# Mutational analysis of a minibinder against a peptidase M15C domain-containing protein

The target was a peptidase M15C domain-containing protein, possibly represented by a single domain, and the binder was a 66-residue minibinder.

Target sequence: MDYFNVIENKKTETWDSVTNSRIALLHPRIRQHTLDFINDAESKLNLKLRVSDGYRSIEEQNKLYDKGRKNSDPIVTKVKGGYSFHNYGLAIDVVEILDKKAIYFDNKHPKIKEIVEIAKSYGFLWGGDWVTFKDYPHFEFRYGFTATQLLKKYNAGDIDDEGYVNIN

Starting binder sequence: MKDYIIKLTEEDFGQLTDRAAKKVIKEVAEENGLSASDLTGEVITAEEYEEEFGEPTADFYFVIRN

In silico complex, binder last:
């Protein structure tokens, strides 16, 4: 009689190629956590999620900042590069995809509490818990650092072989 | 025309994502009868604040310009 061990395998991708491409650019320490969060939430709650924003390099952020200041177009909002956890690949924004449309989270989303509980179980902090400036789609890892501290590490060349700031 | 200035602690600055900043700009516009598309916002340091406005009392400021 043939039989084999059933070993629980972690998924290496989501249903969404956009999400997969964005996860591949995250800090190496959070890529699998993000996959596990997205897939677990989708499975348990019967919904579809997308990482709507992930990594944005310091250079990209600075270019967008400079471009808006030099154009006659209205500047919507600018943060200089290095002051966002997105700049280190340590943050994601998540939306629900329903009927091929992005539905942004707020505190009234019917499943937000359960989505957040799952994200936290994988180690994410949630921007909806923030007191001063809430950001309901936003999830991040800090590893005990502020963005200012990460920028200091980055400028000191404390980065790994792939160009991501060392958090160990 | 006037600027709207919000003092930021380092923790507040860490919470001020691009999305949160746009929401604040929209709220300021609504409260003052302005169009959000006419406003811009940026975070400046205490040193930058001192050059433009005077003695700083916080490390960072969110400056919304009309």
């Amino acid at each position: 009689m043939d039989y084999f061990n059933v070993i629980e395998n972690k998924k290496t991708e989501t249903w969404d190629s956009v999400t997969n491409s964005r996860i591949a650019l995250l800090h190496p320490r959070i890529r699998q956590h993000t996959l596990d969060f997205i897939n677990d939430a989708e499975s348990k709650l019967n919904l579809k999620l997308r990482v709507s924003d992930g990594y944005r390099s310091i250079e990209e952020q600075n270019k967008l900042y400079d471009k808006g200041r030099k154009n006659s177009d209205p500047i919507v909002t600018k943060v200089k590069g290095g002051y966002s956890f997105h700049n280190y690949g340590l943050a994601i924004d998540v939306v629900e995809i329903l009927d091929k449309k992005a539905i942004y989270f707020d505190n009234k989303h019917p499943k937000i509490k359960e989505i957040v509980e799952i994200a936290k179980s994988y180690g994410f902090l949630w921007g909806g818990d923030w007191v001063t400036f809430k950001d309901y789609p936003h999830f991040e890892f800090r590893y005990g650092f502020t963005a200012t501290q990460l920028l200091k590490k980055y400028n000191a060349g404390d980065i790994d072989d792939e160009g991501y700031v060392n958090i160990n | 025309m006037k600027d709207y200035i919000i003092k930021l602690t380092e923790e507040d600055f860490g919470q001020l994502t691009d999305r949160a900043a746009k929401k604040v700009i929209k709220e300021v516009a609504e409260e003052n009868g302005l169009s959000a598309s006419d406003l811009t916002g940026e975070v400046i340091t205490a040193e930058e604040y001192e050059e433009e406005f005077g003695e700083p009392t916080a490390d960072f400021y969110f400056v919304i310009r009309n």

At the starting site, binder helix 1 lay against target Y83, W130, T132, F133, T146 and T148. The following loop and helix 2 reached the acidic target residues D93 and D135, while binder strand 2 paired with the backbone of target K78. All structures and changes in binding came from computation, not experiment. Each round added one mutation to the current lead, the best design up to that point.

## 1. K26R

K26R, in helix 2, was predicted to leave binding about the same and was not kept. The lysine had no stable contact with the target, whereas the arginine rested against target I75, apparently to little benefit.

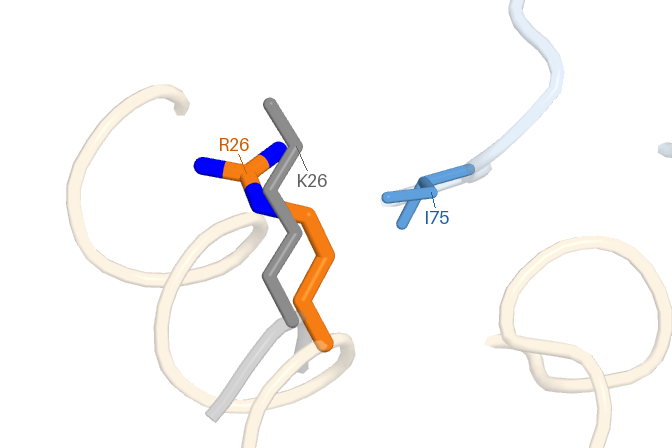
Binder K26R near target I75, with the old side chain in gray, the new one in orange and the target in blue. Only one of the repeated predictions is pictured each time, with dashes for its possible hydrogen bonds; the discussion ignores those that don't recur across predictions.

## 2. T40Y

No appreciable change in binding was expected from T40Y in strand 2, so threonine stayed. It had no persistent target contact, while tyrosine packed against target P74. Binder G41, however, lost its backbone hydrogen bond to target K78, and gains and losses may have cancelled.

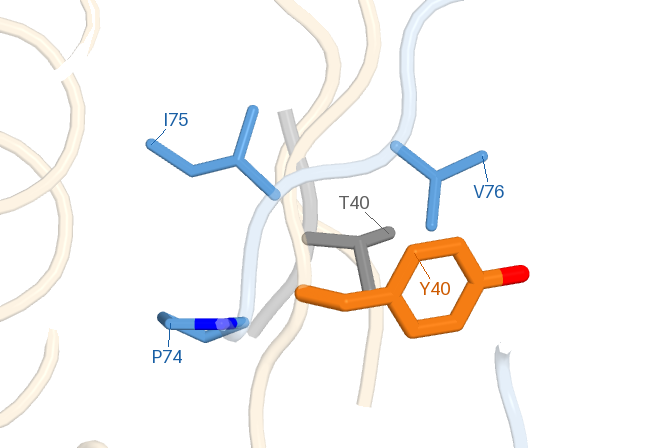
Binder T40Y with target P74, I75 and V76.

## 3. R19M

R19M, in helix 2, was predicted to weaken binding greatly and was discarded. The arginine had formed salt bridges with target D93 and D135 and packed against D135 and P137. The variant could not be placed reliably on the target, plausibly because methionine offered no positive charge to this acidic patch.

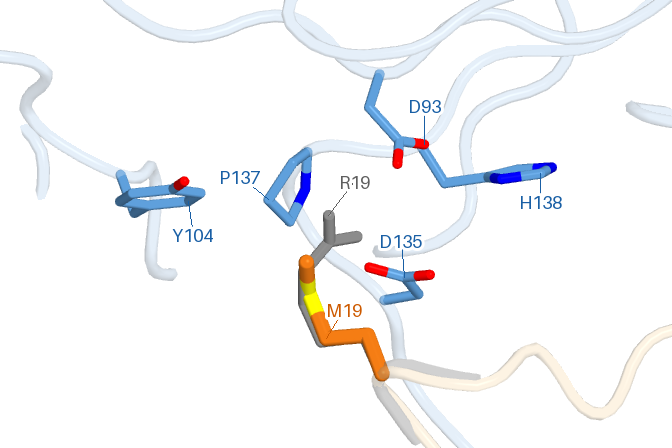
Binder R19M, overlaid on the earlier design's pose, with target D93, D135 and P137.

## 4. A20S

The neighbouring helix 2 mutation A20S was expected to hurt binding and was dropped. Alanine only grazed target F133 and K134, and the serine variant's position on the target was uncertain. A hydroxyl may be unwelcome beside the aromatic ring, or serine may favor the helix less, but the contacts did not settle the cause.

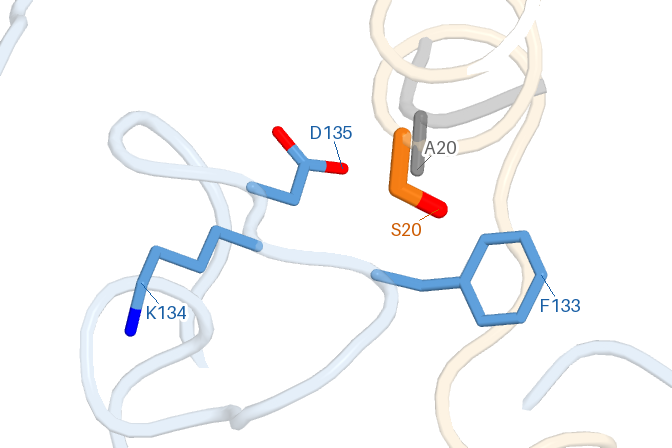
Binder A20S beside target F133, K134 and D135.

## 5. A21Q

A21Q, also in helix 2, was predicted to weaken binding and was not retained. Glutamine preserved the alanine's packing against target T77 and added a hydrogen bond to the backbone of target K78. These contacts did not explain the decline.

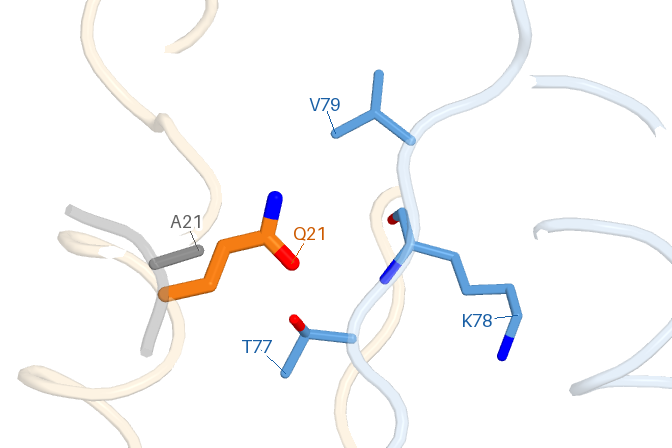
Binder A21Q with target T77, K78 and V79.

## 6. D18Q

With D18Q in helix 2, binding was predicted to weaken sharply, and the starting design remained the current lead. The aspartate made only marginal contact with target Q61, T77 and V79, yet the variant had no dependable placement. The negative charge may have mattered, or aspartate's tendency to stabilize the beginning of a helix.

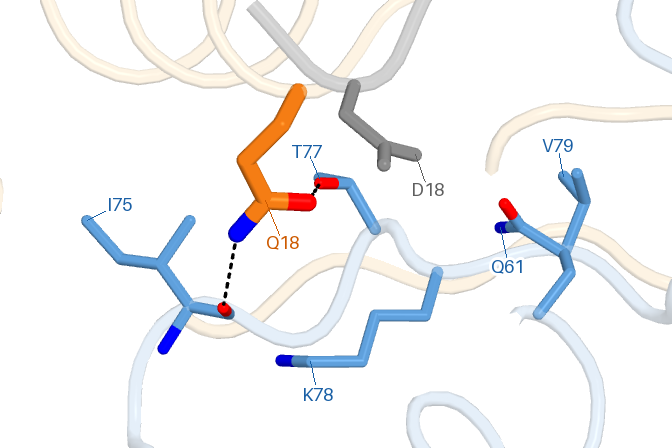
Binder D18Q near target Q61, T77 and V79.

## 7. F13L

F13L, in helix 1, was predicted to strengthen binding greatly, and the variant became the current lead. Leucine packed against target Y83 as phenylalanine had. Elsewhere, binder E10 gained packing with target T148, binder A20 met target F133, and binder V43 formed a backbone hydrogen bond with target K78. The smaller hydrophobic side chain may have let the whole binder settle more closely.

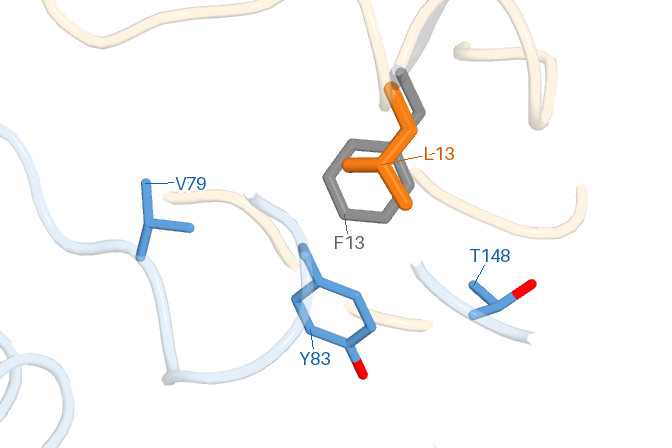
Binder F13L with target V79, Y83 and T148.

## 8. K22R

The helix 2 mutation K22R was expected neither to help nor to hurt, and was set aside. Lysine lay against target D73, I75 and T77, whereas arginine kept only I75, suggesting that this side chain's exact packing mattered little.

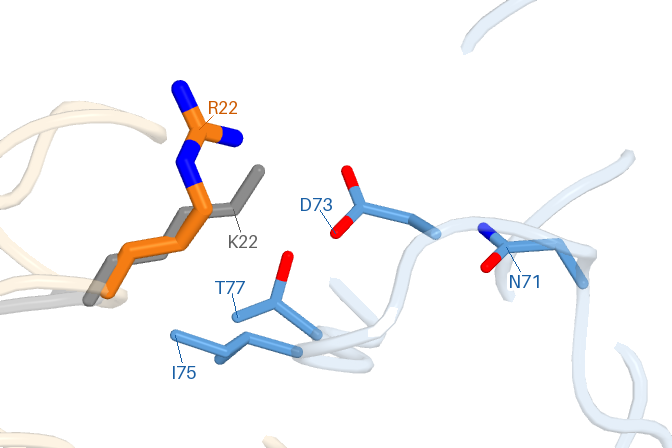
Binder K22R beside target D73, I75 and T77.

## 9. R19Y

R19Y was predicted to weaken binding severely, so arginine stayed in helix 2. Tyrosine still touched target D135 but gave up the salt bridges to D93 and D135 and the packing with P137. As with methionine, neutral bulk seemed a poor substitute for charge.

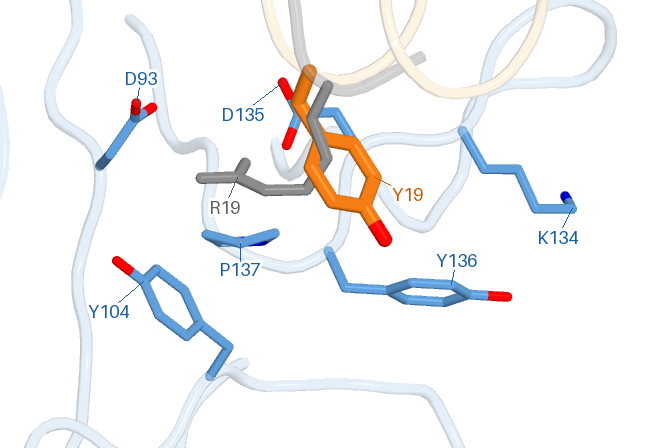
Binder R19Y with target D93, D135 and P137.

## 10. D12E

D12E, in helix 1, was expected to help binding and joined F13L in the current lead. Both acids hydrogen-bonded to target T132 and packed against T132 and F133, so the contacts did not account for the gain. The longer glutamate may have reached the same partners with less strain.

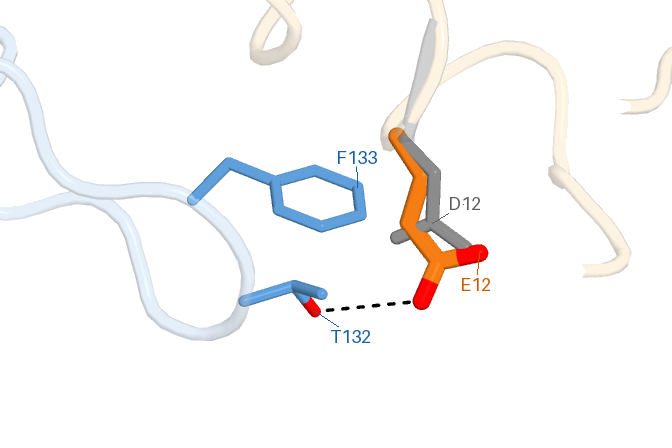
Binder D12E against target T132 and F133.

## 11. S37I

Predicted binding was essentially unchanged by the loop mutation S37I, which was not carried forward. Serine already touched target P74, and the more hydrophobic isoleucine found no further partner. A salt bridge between binder K22 and target D73 was also lost.

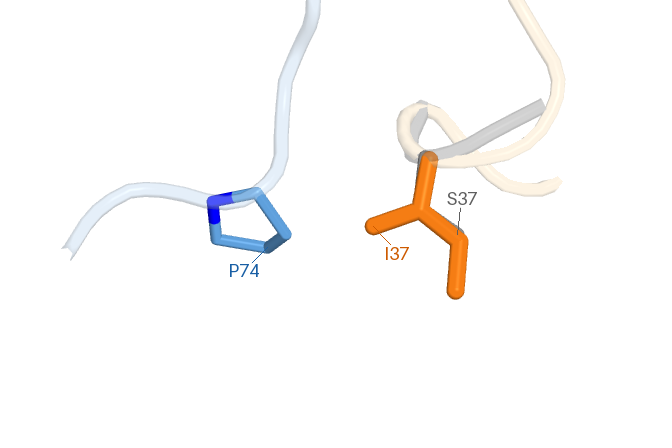
Binder S37I next to target P74.

## 12. G14M

G14M, in helix 1, was predicted to strengthen binding and was added to the current lead. Glycine had only brushed target Y83 and W130, whereas methionine packed against target F85, R142, T146 and A147. Its flexible, nonpolar side chain probably filled space that glycine had left empty.

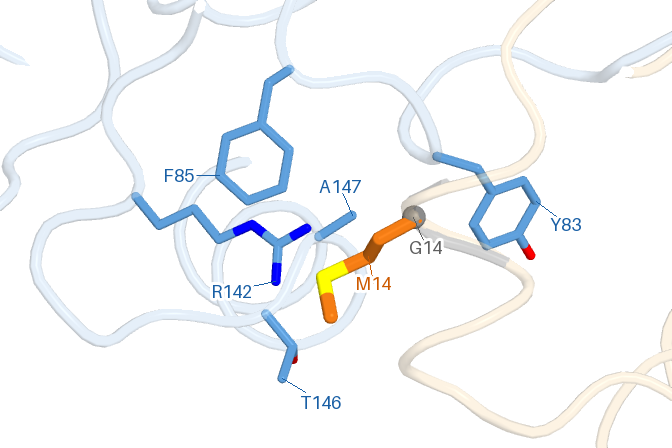
Binder G14M among target F85, R142, T146 and A147.

## 13. E11A

The helix 1 mutation E11A was expected to hurt binding and was rejected. Alanine lost the glutamate's salt bridge with target R142 and made no lasting contact of its own. The binder shifted, and its E12 lost the hydrogen bond to target T132. New interactions with target Q61 and K80 apparently did not compensate.

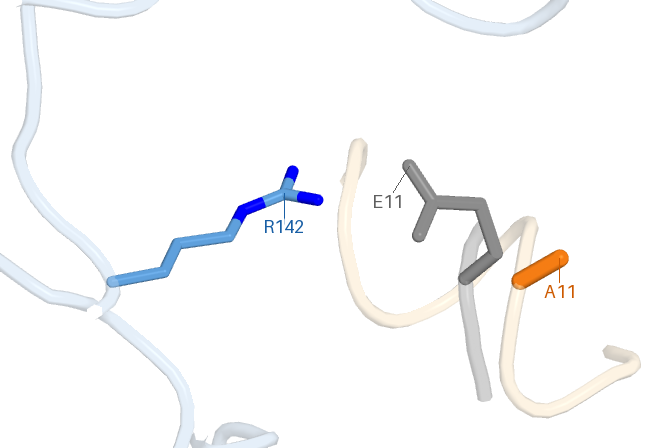
Binder E11A with target R142.

## 14. E11G

E11G, at the same position, was predicted to weaken binding, leaving the current lead unchanged. Again the salt bridge to target R142 disappeared, the binder moved, and binder E10 and E12 lost contacts. Since helix-favoring alanine had fared similarly, the missing carboxylate was a likelier cause than glycine's flexibility.

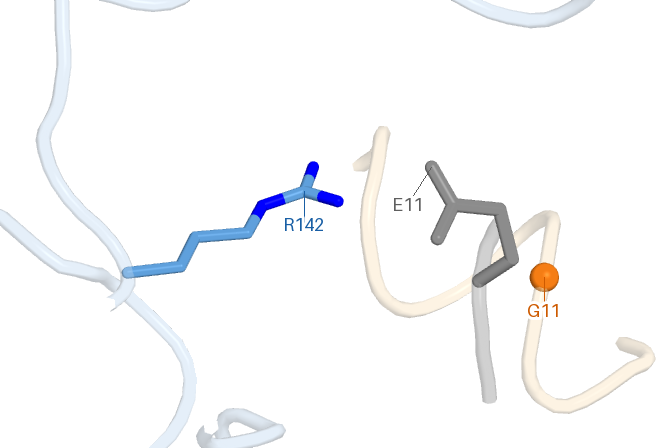
Binder E11G with target R142.

## 15. M14Y

M14Y, in helix 1, was expected to hurt binding substantially, and methionine was kept. Tyrosine retained packing with target T146 and A147 and hydrogen-bonded to T148, but no longer packed against F85 or R142. Binder E10, T17 and D18 also lost contacts. The rigid ring probably could not fit the space that methionine had occupied.

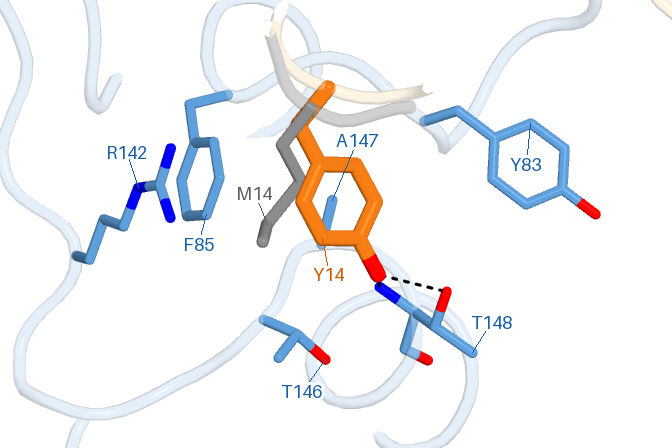
Binder M14Y among target F85, R142, T146, A147 and T148.

## 16. R19K

R19K, in helix 2, was predicted to weaken binding greatly and was not adopted. Lysine kept the salt bridge with target D93 and the packing against D135 and P137, but lacked the salt bridge with D135. Positive charge alone thus seemed insufficient, and arginine's broad guanidinium group was probably needed to engage both carboxylates.

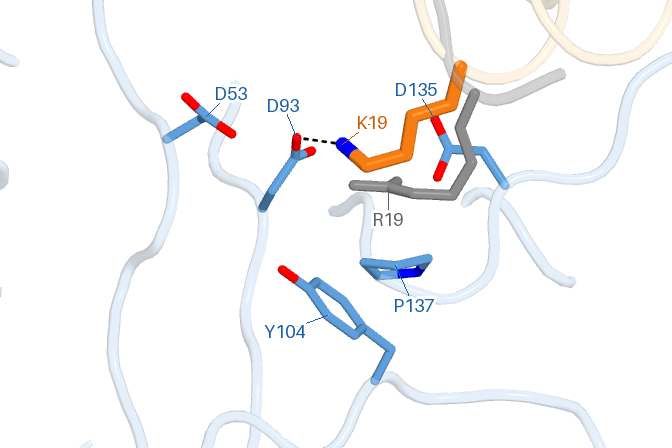
Binder R19K with target D93, D135 and P137.

## 17. T40Y

T40Y in strand 2, repeated on the current lead, was expected to hurt binding and was discarded. Threonine now packed against target V76 and K78, contacts that tyrosine exchanged for target R69, while binder K22 and K26 lost some packing. The mutation may have been neutral in round 2 because threonine then had no stable contacts to lose.

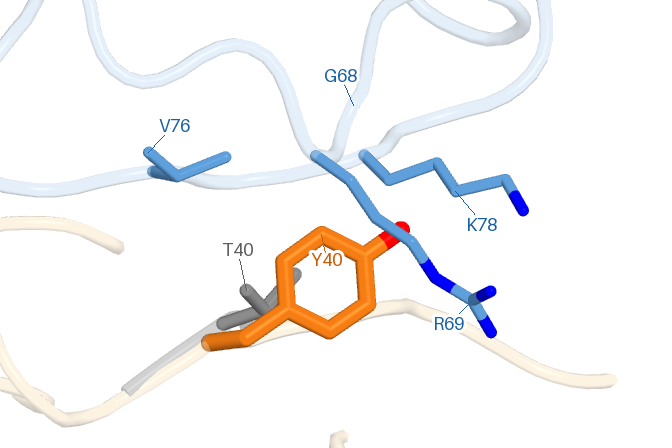
Binder T40Y near target R69, V76 and K78.

## The final design and what the target favors

The best design carried D12E, F13L and G14M. It was predicted to bind far more strongly than the starting design, and its interface was modelled with confidence.

Final binder sequence: MKDYIIKLTEEELMQLTDRAAKKVIKEVAEENGLSASDLTGEVITAEEYEEEFGEPTADFYFVIRN

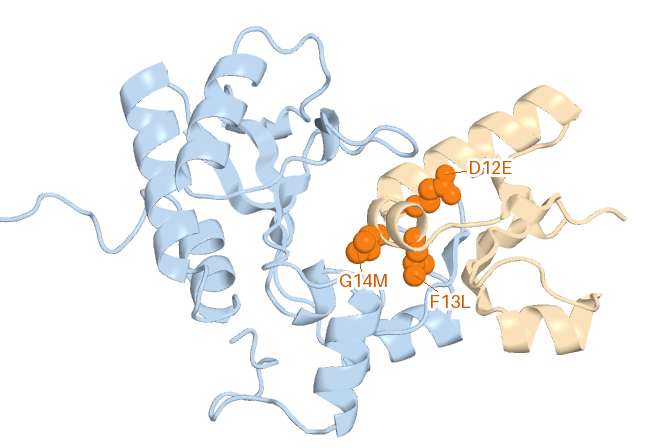
The final complex, with the target in pale blue, the binder in pale orange and the side chains changed by D12E, F13L and G14M as orange spheres.

The predictions favored arginine at binder position 19, bridging target D93 and D135, over methionine, tyrosine and even lysine. Around it, they preferred alanine at positions 20 and 21 and aspartate at 18, which in the final model formed a salt bridge with target R69.

In helix 1, they favored glutamate at 11 for target R142, glutamate at 12 for target T132, leucine at 13 against target Y83, and flexible, nonpolar methionine at 14 beside target F85. Binder G41 and V43 paired with the target backbone around K78, next to a threonine at binder position 40 that was best left in place.

The predictions argued against removing the charges at binder positions 11, 18 and 19, and against the aromatic residues tried at 13, 14, 19 and, once its threonine was packed, 40. Larger side chains at 22, 26 and 37 brought no expected benefit.